# Fitting an antibody to the loops of a CAP domain

A protein surface rich in serine, threonine, aspartate and histidine poses a chemical problem: its polar groups are already well served by water, and a binder must compensate for the water it displaces. An antibody Fv faced such a site, built largely from loops, on a CAP domain-containing protein from Streptomycetaceae. All structures and binding outcomes described here were computed, and none came from an experiment.

Target: MAPKASAAPASGAVAEVLALVNQERAAVGCPALTLNAKLTAAAQSHSQDMAAHADMSHTGSDGSDPGQRITRAGYTWSTYGENVAYGYSSPAAVMEGWMNSPGHKRNILDCSFKEIGIGYAQPNHYWTQDFGAAR

Starting design: VH: QVQLVQSGAEVRKPGASVKVSCKASGDTFNKFIISWVRQAPGQGLEWMGGIDLGDGETNYAQAFQGRVTITANESTSTAYMELSSLRSEDTAIYYCARRALYKPGFAYWGAGTLVTVSS VL: DIQMTQSPSTLSASIGDRVTITCRASEGINIFLAWYQQKPGKAPKLLIYKASNLDSGAPSRFSGSGSGTDFTLTISSLQPDDFATYYCQQLSIPPKTFGGGTKLEIK

Here is the predicted structure of the unmutated complex.
């Protein structure tokens, strides 16, 4: 299917990324993350913004950083993290890419996070993970 | 107003390295990618690479892979481009460039840094 | 790397002419194409972003069109200030390559 910038992530892709994240966390003794609607709204909006501008970055087209986007979505965080990627056509592929990157891996394996939001947008397969712990 | 201020002209011998700086000012609440673009005398524009000031991630053009290193100091909003194993064909003006809010494309450019490589 | 081919490499035209410059990508880049104007001794100036959006600093006689692989920059009525070199750039996927340039000269 041709990529489109406006598509919301399929529930299967979000669920598969979450399952793979929690598989990796279980292997190191971290608690499983739960999907959070506010973090997912932030992650999805950022994936759509990156796809609309062909620009993979933690900085949104409006100049926002991840903490600002998460706060705008209504999540009151004590800590947060973000992973982004582009060009991976499946949940398994993007997870492999993140786990082979020390900085991204560090976010996935940070036991202090309790919740996650996951976004995905076309074209060019823009993925966002927003990690959080509520205040 | 956003400004990209580059370091001054450099002269080097073949085989040496050069490091050019680009300081962003006038805009303090976003960290867009800083790109490096060179232009040899009488030639076109050549994208070399860029760095995301938010996380330090870099991308390089294949032609420069292994010879270019792009780094940043986030606290000073300064990007650096280092080119090693210089040859005479590396004589060029080296620009830094950045996007504006809401639009892709390089709306902001430094004035350029002339690097001359001669024996 | 995505290759960007501009044509023509040199174009001679008279004041008042309508001119077109084309740019072709070696693979699809959607609408993620920018156009720049460069005068001797100066940094490039952004004219068009996302294939067809006029930058606020560019005159309205400039327009862009295209998507996918084929793109066009048009100057509706050539003015003396428009004699310069023009570059396209793809912004879809790094490396964010430029076209080879089109030098627009007075006839």
């Amino acid at each position: 299917m041709a990529p489109k910038a406006s598509a919301a992530p399929a529930s299967g892709a979000v669920a598969e990324v979450l399952a793979l994240v929690n598989q990796e966390r279980a292997a190191v003794g971290c608690p499983a993350l739960t999907l959070n609607a506010k973090l997912t709204a932030a992650a999805q909006s950022h994936s759509q913004d990156m796809a609309a501008h062909a620009d993979m970055s933690h900085t949104g087209s409006d100049g926002s950083d991840p903490g600002q986007r998460i706060t705008r979505a209504g999540y009151t965080w004590s800590t947060y993290g973000e992973n982004v990627a582009y060009g991976y056509s499946s949940p398994a592929a993007v997870m492999e890419g993140w786990m082979n990157s020390p900085g991204h891996k560090r976010n996935i394996l940070d036991c202090s996070f309790k919740e996650i939001g996951i976004g995905y947008a076309q074209p060019n397969h823009y993925w966002t993970q927003d990690f959080g712990a509520a205040r | 107003q956003v400004q990209l201020v580059q370091s001054g002209a450099e002269v080097r011998k073949p085989g040496a390295s050069v490091k050019v700086s680009c300081k962003a000012s006038g805009d303090t609440f976003n960290k867009f990618i800083i790109s490096w673009v060179r232009q040899a005398p009488g030639q076109g524009l050549e994208w070399m690479g860029g760095i995301d000031l938010g996380d330090g991630e870099t991308n390089y053009a294949q032609a420069f892979q292994g010879r270019v290193t792009i780094t940043a100091n986030e606290s000073t909003s300064t990007a650096y481009m280092e080119l090693s194993s210089l040859r005479s064909e590396d004589t060029a003006i080296y620009y830094c460039a950045r996007r504006a809010l809401y639009k892709p494309g390089f709306a902001y450019w430094g004035a350029g840094t002339l690097v001359t490589v001669s024996s | 790397d995505i290759q960007m081919t501009q044509s023509p490499s040199t174009l001679s035209a008279s004041i008042g002419d309508r001119v077109t410059i084309t740019c072709r990508a070696s693979e699809g880049i959607n609408i993620f194409l920018a156009w720049y104007q460069q005068k001797p001794g100066k940094a490039p100036k952004l004219l068009i972003y996302k294939a067809s959006n006029l930058d606020s600093g560019a005159p309205s006689r400039f327009s862009g069109s295209g998507s996918g692989t084929d793109f066009t920059l048009t100057i509706s009525s050539l003015q003396p200030d428009d004699f310069a070199t023009y570059y396209c750039q793809q912004l879809s996927i790094p490396p964010k390559t430029f076209g080879g340039g089109t030098k627009l000269e007075i006839k």

Antibody residues are marked VH or VL and numbered sequentially along each chain, not by an antibody numbering scheme. Each mutant was made from, and compared with, the working design, meaning the best one up to that point.

## VH D52G + VH Y102F

VH D52 hydrogen-bonded to target S57. VH Y102 lay against target S61 and D62 and shared a backbone hydrogen bond with S61. Upon these substitutions, the complex was predicted to form far less readily, and the starting design was retained.

The mutant could not be placed reliably on the target. Both substitutions removed polar groups, but their effects could not be separated.

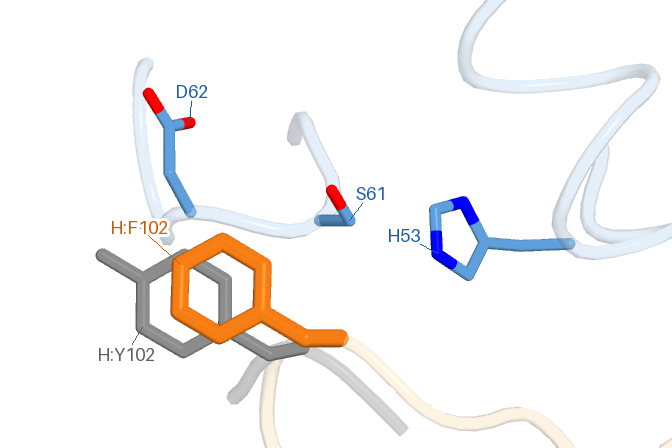
VH Y102F beside target H53, S61 and D62, with the old side chain gray, the new one orange and the target residues blue. Only one of the repeated predictions is pictured each time, with dashes for its possible hydrogen bonds; the discussion ignores those that don't recur across predictions.

## VH F32I

VH F32, in CDR-H1, rested against target T59 and S61. As a result of the change to isoleucine, predicted affinity decreased, and the mutant was set aside.

No dependable binding geometry emerged. A branched aliphatic side chain may have been a poor replacement for a flat ring against this loop.

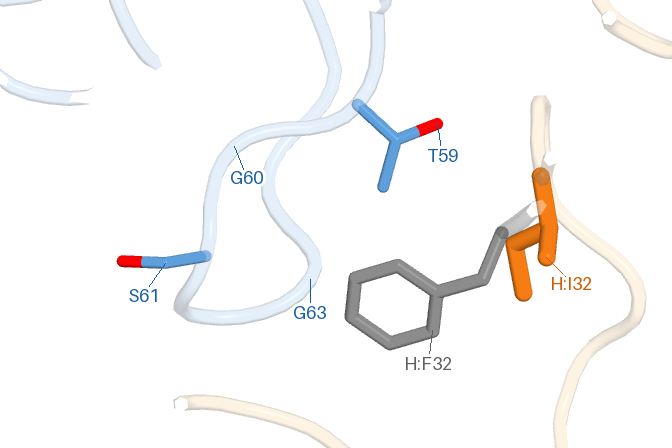
VH F32I with target T59, G60, S61 and G63.

## VL P94L

VL P94, in CDR-L3, touched target Y86. For the leucine variant, the computed binding affinity improved, and it became the working design.

VL L94 kept the contact and added a backbone hydrogen bond to target Y86. VL S92 gained a backbone hydrogen bond to target N124, and VL K96 bonded to the backbone of target A54. Proline lacks an amide hydrogen and restricts the chain, so leucine probably freed the backbone for bonding while preserving a nonpolar surface.

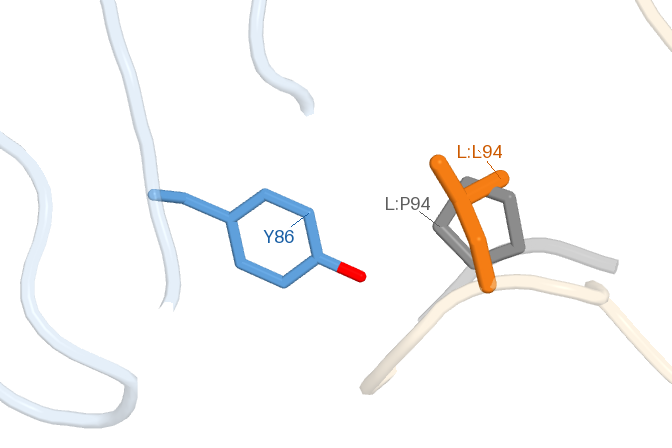
VL P94L next to target Y86.

## VL S92F

VL S92 hydrogen-bonded to target N124 through both side chain and backbone. Upon substitution with phenylalanine, the modelled complex formed more readily, and the change was carried forward.

The backbone bond survived, and the ring settled against target P123 and N124. Covering this patch, including the nonpolar proline ring, apparently outweighed losing the hydroxyl's bond.

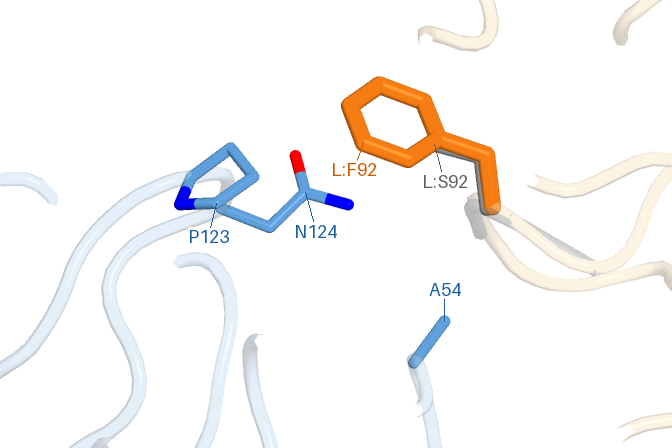
VL S92F with target A54, P123 and N124.

## VH F32Y

In the working design, VH F32 contacted target T59. As a result of its replacement by tyrosine, predicted affinity decreased sharply, so phenylalanine stayed.

The mutant's position on the target was uncertain. Tyrosine adds only a hydroxyl, which suggested that the ring's tip lacked either room or a partner for a polar group.

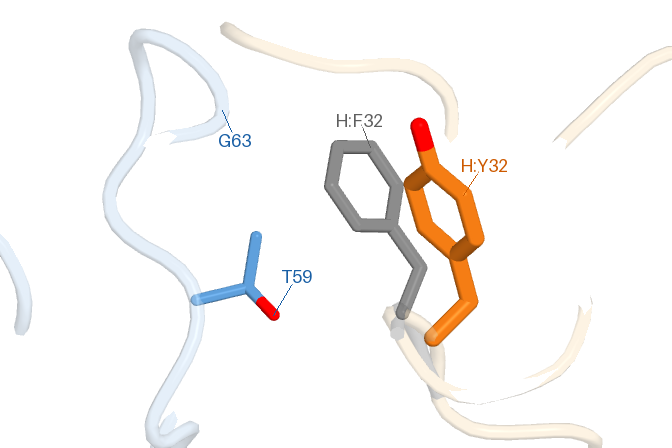
VH F32Y near target T59 and G63.

## VH I33V + VL F92N

VH I33 grazed target D55, M56 and S57, while VL F92 covered target P123 and N124. For this double variant, the computed binding affinity declined steeply, and neither substitution was kept.

VL N92 hydrogen-bonded to target N124 but lost the ring's packing, and VH V33 no longer reached target D55. The antibody shifted, and VH P104 lost contact with target H53. Removing the ring was a plausible cause, although the shorter valine may have contributed.

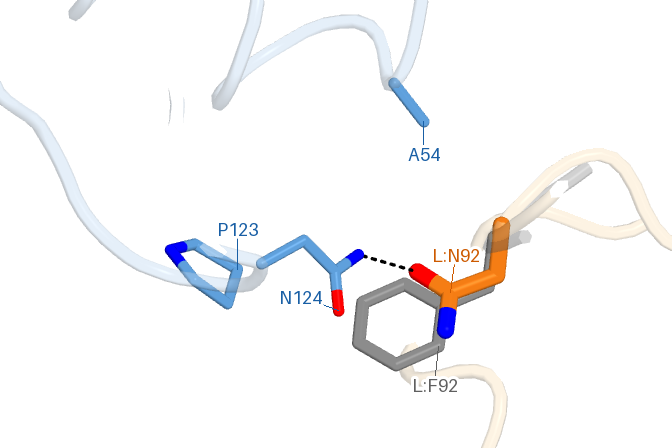
VL F92N with target A54, P123 and N124.

## VH K31H + VL F92L

The backbone of VH K31 hydrogen-bonded to target T59, and VL F92 lay over target P123 and N124. Upon the changes to histidine and leucine, the complex was expected to form much less readily, and the pair was dropped.

There was no trustworthy arrangement to inspect. Leucine may have fitted less well than the flat ring, but the histidine could equally have been responsible.

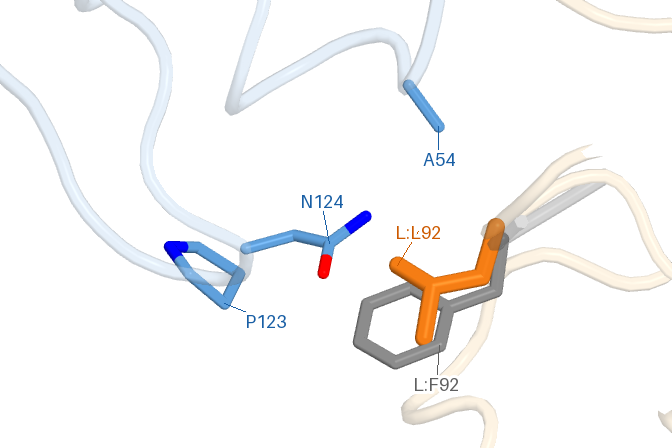
VL F92L beside target A54, P123 and N124.

## VH F32Y + VL I93K

VH F32 touched target T59, and VL I93 leaned on target Y86. As a result of the paired substitutions, predicted affinity decreased greatly, leaving the working design unchanged.

The binding mode was unresolved. Because VH F32Y alone had already caused a large predicted loss, this mutant said little about the lysine.

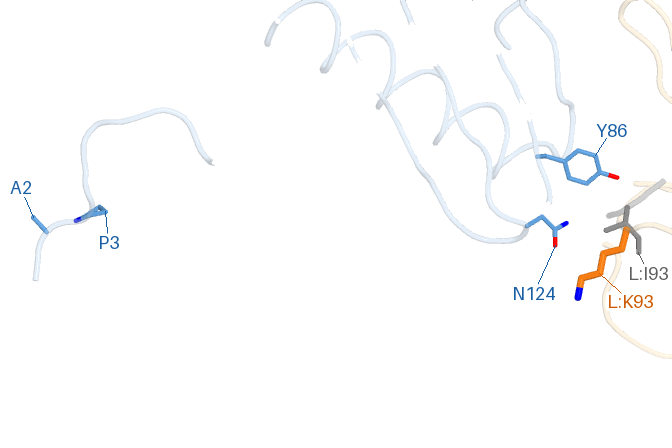
VL I93K with target A2, P3, Y86 and N124.

## VL F32N

VL F32, in CDR-L1, lay across target A52, H53 and A54, where a helix ended. For the asparagine variant, the modelled binding affinity declined markedly, and phenylalanine was retained.

No reliable complex was obtained. A small polar amide probably could not replace the broad nonpolar face that had met the target's alanines.

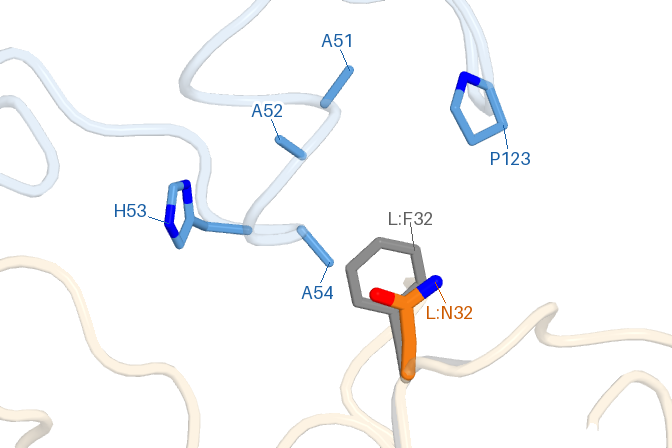
VL F32N, laid onto the working design's pose, with target A51, A52, H53, A54 and P123.

## VH G54W

VH G54, in CDR-H2, had no persistent contact with the target. Upon substitution with tryptophan, the complex was predicted to form more readily, and this mutant became the working design.

The indole reached target H58, P66 and Y80. VH I33 now pressed against target S57, VH D52 hydrogen-bonded to the backbone of target H58, and VH E57 bonded to target H104, although VH D55 lost its packing against H58. The large ring likely helped by covering a surface that glycine had left open.

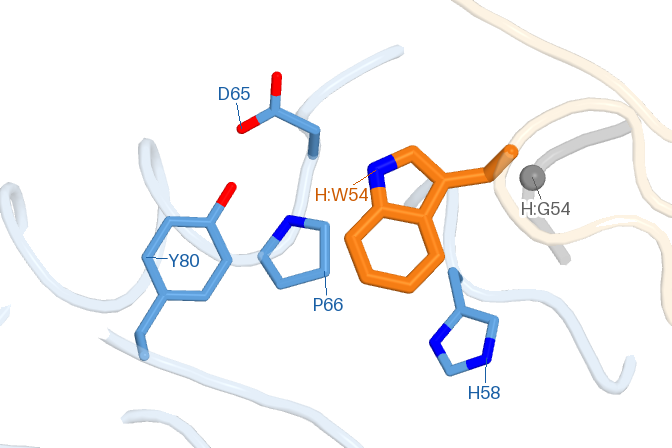
VH G54W with target H58, D65, P66 and Y80.

## VL S52A

VL S52, in CDR-L2, did not consistently touch the target. As a result of the change to alanine, predicted affinity held about level, and serine was kept.

Alanine made no lasting contact either, suggesting that the hydroxyl mattered little to the interface.

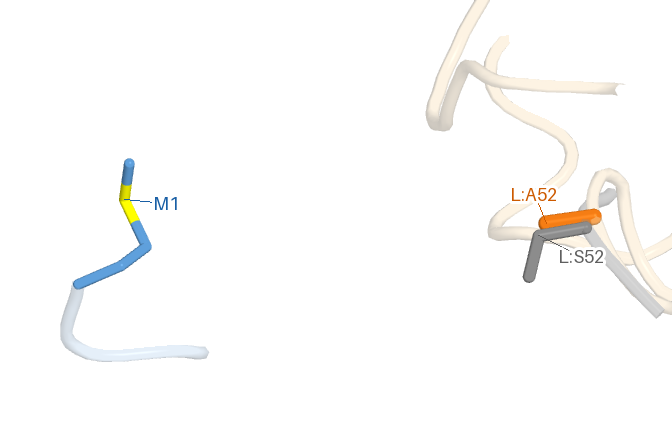
VL S52A shown with target M1.

## VH E57D + VL I93K

VH E57 hydrogen-bonded to target H104, and VL I93 rested on target Y86. For the double variant, the computed binding affinity improved, and both substitutions were adopted.

The shorter VH D57 only brushed target H104, while VL K93 lay against target N124. VH D55 regained its packing against target H58, and VH R99 gained packing against target D55. These exchanges did not clearly explain the gain, and neither substitution could be credited alone. The lysine had, however, proved acceptable in a design without VH F32Y.

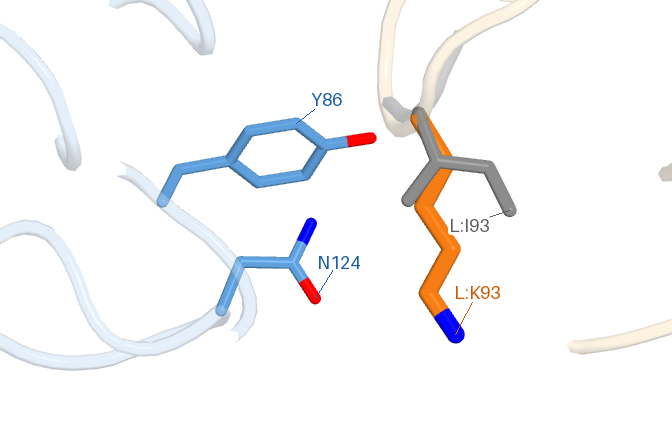
VL I93K with target Y86 and N124.

## VL K50W + VL L91F

VL K50 contacted target H53 and hydrogen-bonded to the backbone of target A52, while VL L91 just skimmed target A54. Upon these substitutions, the modelled complex formed more readily, and the pair was carried forward.

VL W50 preserved the lysine's contacts and extended over target M1, A2 and P3, while VL F91 sat against target A54. Elsewhere, packing was gained by VH F32 with target S61 and by VH R99 with target H53 and S61. It was lost between VH N30 and target G63, VH D55 and target H58, and VH R99 and target D55. Together, the rings probably buried more surface, though their shares were unknown.

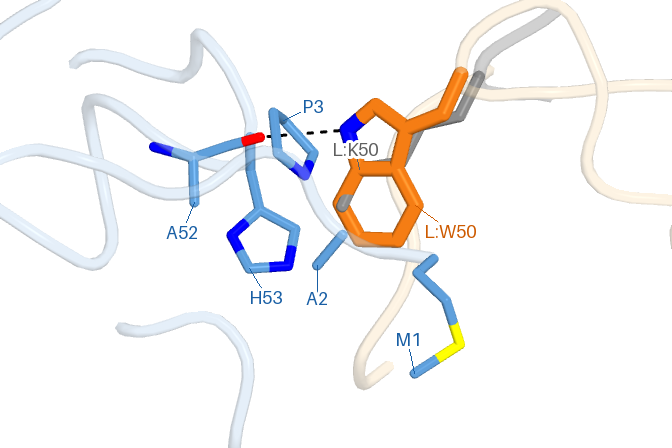
VL K50W with target M1, A2, P3, A52 and H53.

## VH L101S + VH P104R

In CDR-H3, VH L101 touched target D62, and VH P104 touched target H53. As a result of the changes to serine and arginine, predicted affinity decreased severely, and both were discarded.

The mutant had no well-defined placement. Despite the target's nearby aspartates, a new positive charge apparently could not offset lost nonpolar contacts or an altered loop shape.

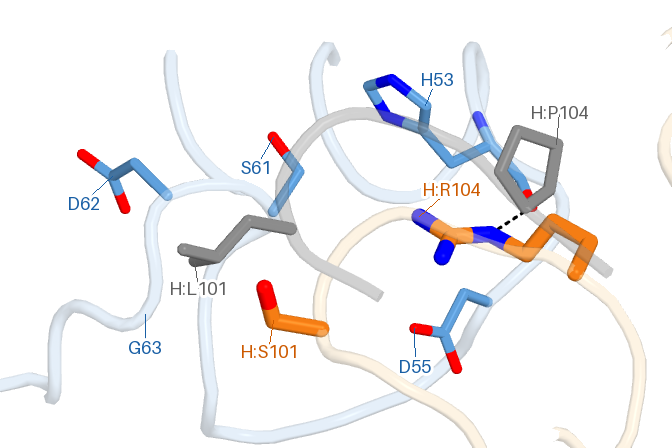
VH L101S + VH P104R with target H53, D55, S61, D62 and G63.

## VH L101F + VL L94A

VH L101 contacted target D62, and VL L94 met target Y86 through packing and a backbone hydrogen bond. For this variant, the computed binding affinity declined sharply, so both leucines stayed.

VH F101 reached target D62 and G63, but VL A94 kept only the backbone bond. VH F32 and VH I33 lost their packing against target T59, S61 and S57. Those losses seemingly outweighed new contacts from VH K31, VH D52 and VL N53, though either substitution could have driven the result.

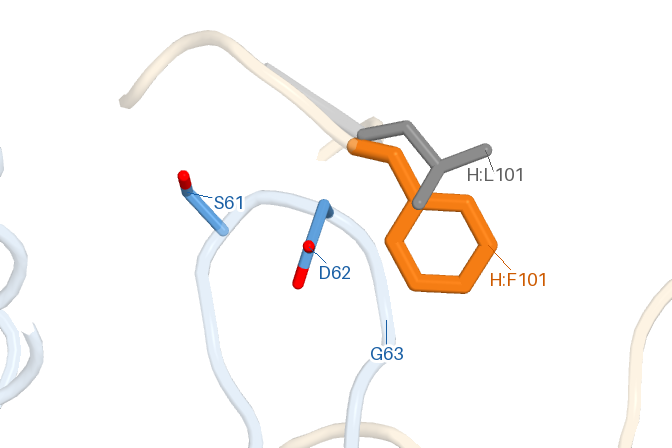
VH L101F beside target S61, D62 and G63.

## VH Y102K

VH Y102 lay against target D62 and made backbone hydrogen bonds to target H53 and S61. Upon substitution with lysine, the complex was predicted to form far less readily, and tyrosine was retained.

Only the bond to target S61 remained, and no salt bridge to target D62 appeared. VH F32 lost target S61, and VH P104 lost target H53. The tyrosine had probably supported neighboring contacts in a way that flexible lysine could not.

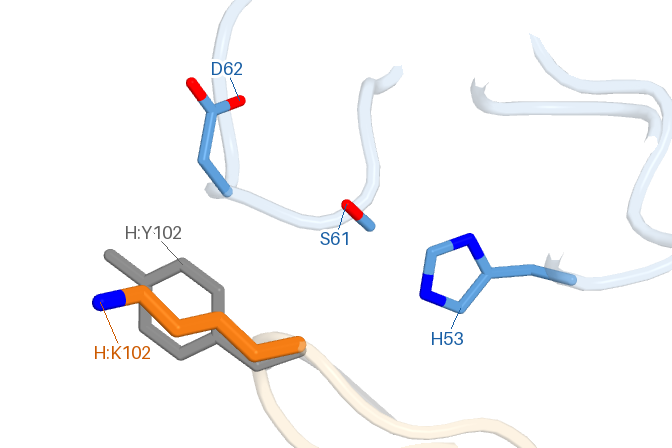
VH Y102K with target H53, S61 and D62.

## VH F32K

VH F32 rested against target T59 and S61. As a result of the change to lysine, predicted affinity decreased greatly, and the mutant was rejected.

VH K32 touched only target T59, while VH L101 and VH P104 lost target D62 and H53, respectively. Together with the isoleucine and tyrosine mutants, this suggested a position suited to a plain, nonpolar ring.

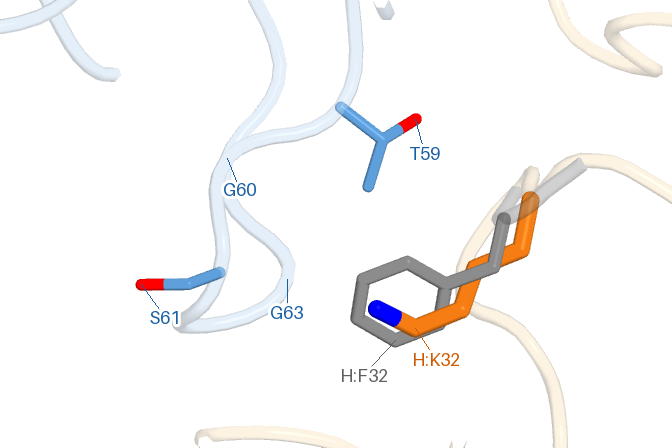
VH F32K with target T59, G60, S61 and G63.

## The final design and what the target favored

The best design carried VH G54W + VH E57D + VL K50W + VL L91F + VL S92F + VL I93K + VL P94L. It was predicted to bind far better than the starting design, with a confidently modelled interface.

Final design: VH: QVQLVQSGAEVRKPGASVKVSCKASGDTFNKFIISWVRQAPGQGLEWMGGIDLWDGDTNYAQAFQGRVTITANESTSTAYMELSSLRSEDTAIYYCARRALYKPGFAYWGAGTLVTVSS VL: DIQMTQSPSTLSASIGDRVTITCRASEGINIFLAWYQQKPGKAPKLLIYWASNLDSGAPSRFSGSGSGTDFTLTISSLQPDDFATYYCQQFFKLPKTFGGGTKLEIK

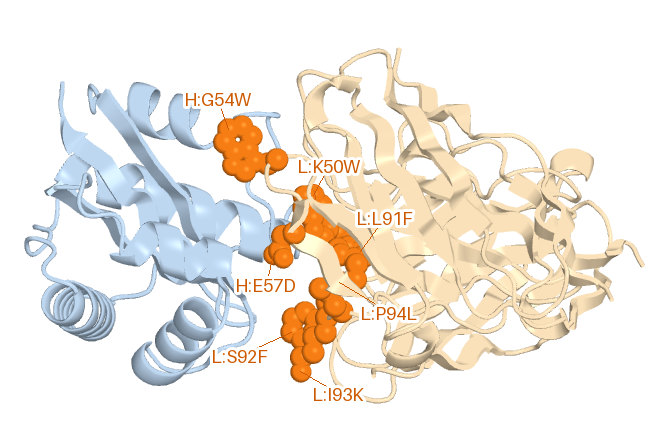
The whole final complex, with the target pale blue, the antibody pale orange and the side chains that differ from the start as orange spheres.

The predictions favored aromatic coverage around a hydrogen-bonded center. Tryptophan at VH 54 covered target H58, P66 and Y80, and phenylalanine at VL 92 covered target P123 and N124. VL F32, with the jointly introduced VL W50 and VL F91, engaged target A52 to A54 and the target's N-terminus. At VL 94, leucine offered target Y86 both nonpolar bulk and a backbone able to hydrogen-bond.

Along the target's central loop, the predictions favored keeping VH F32 and VH Y102. The best design also retained hydrogen bonds from VH K31, VH D52 and VH D55, the salt bridge from VH R99 to target D55, and nonpolar VH L101 and VH P104, although none of these was changed alone.

The predictions disfavored replacing interface rings with small polar or charged side chains, and even adding a hydroxyl to VH F32. Neither mutant that added positive charge to CDR-H3 helped. Polar as this site was, its modelled preference was for well-fitted rings that left the backbone hydrogen bonds intact.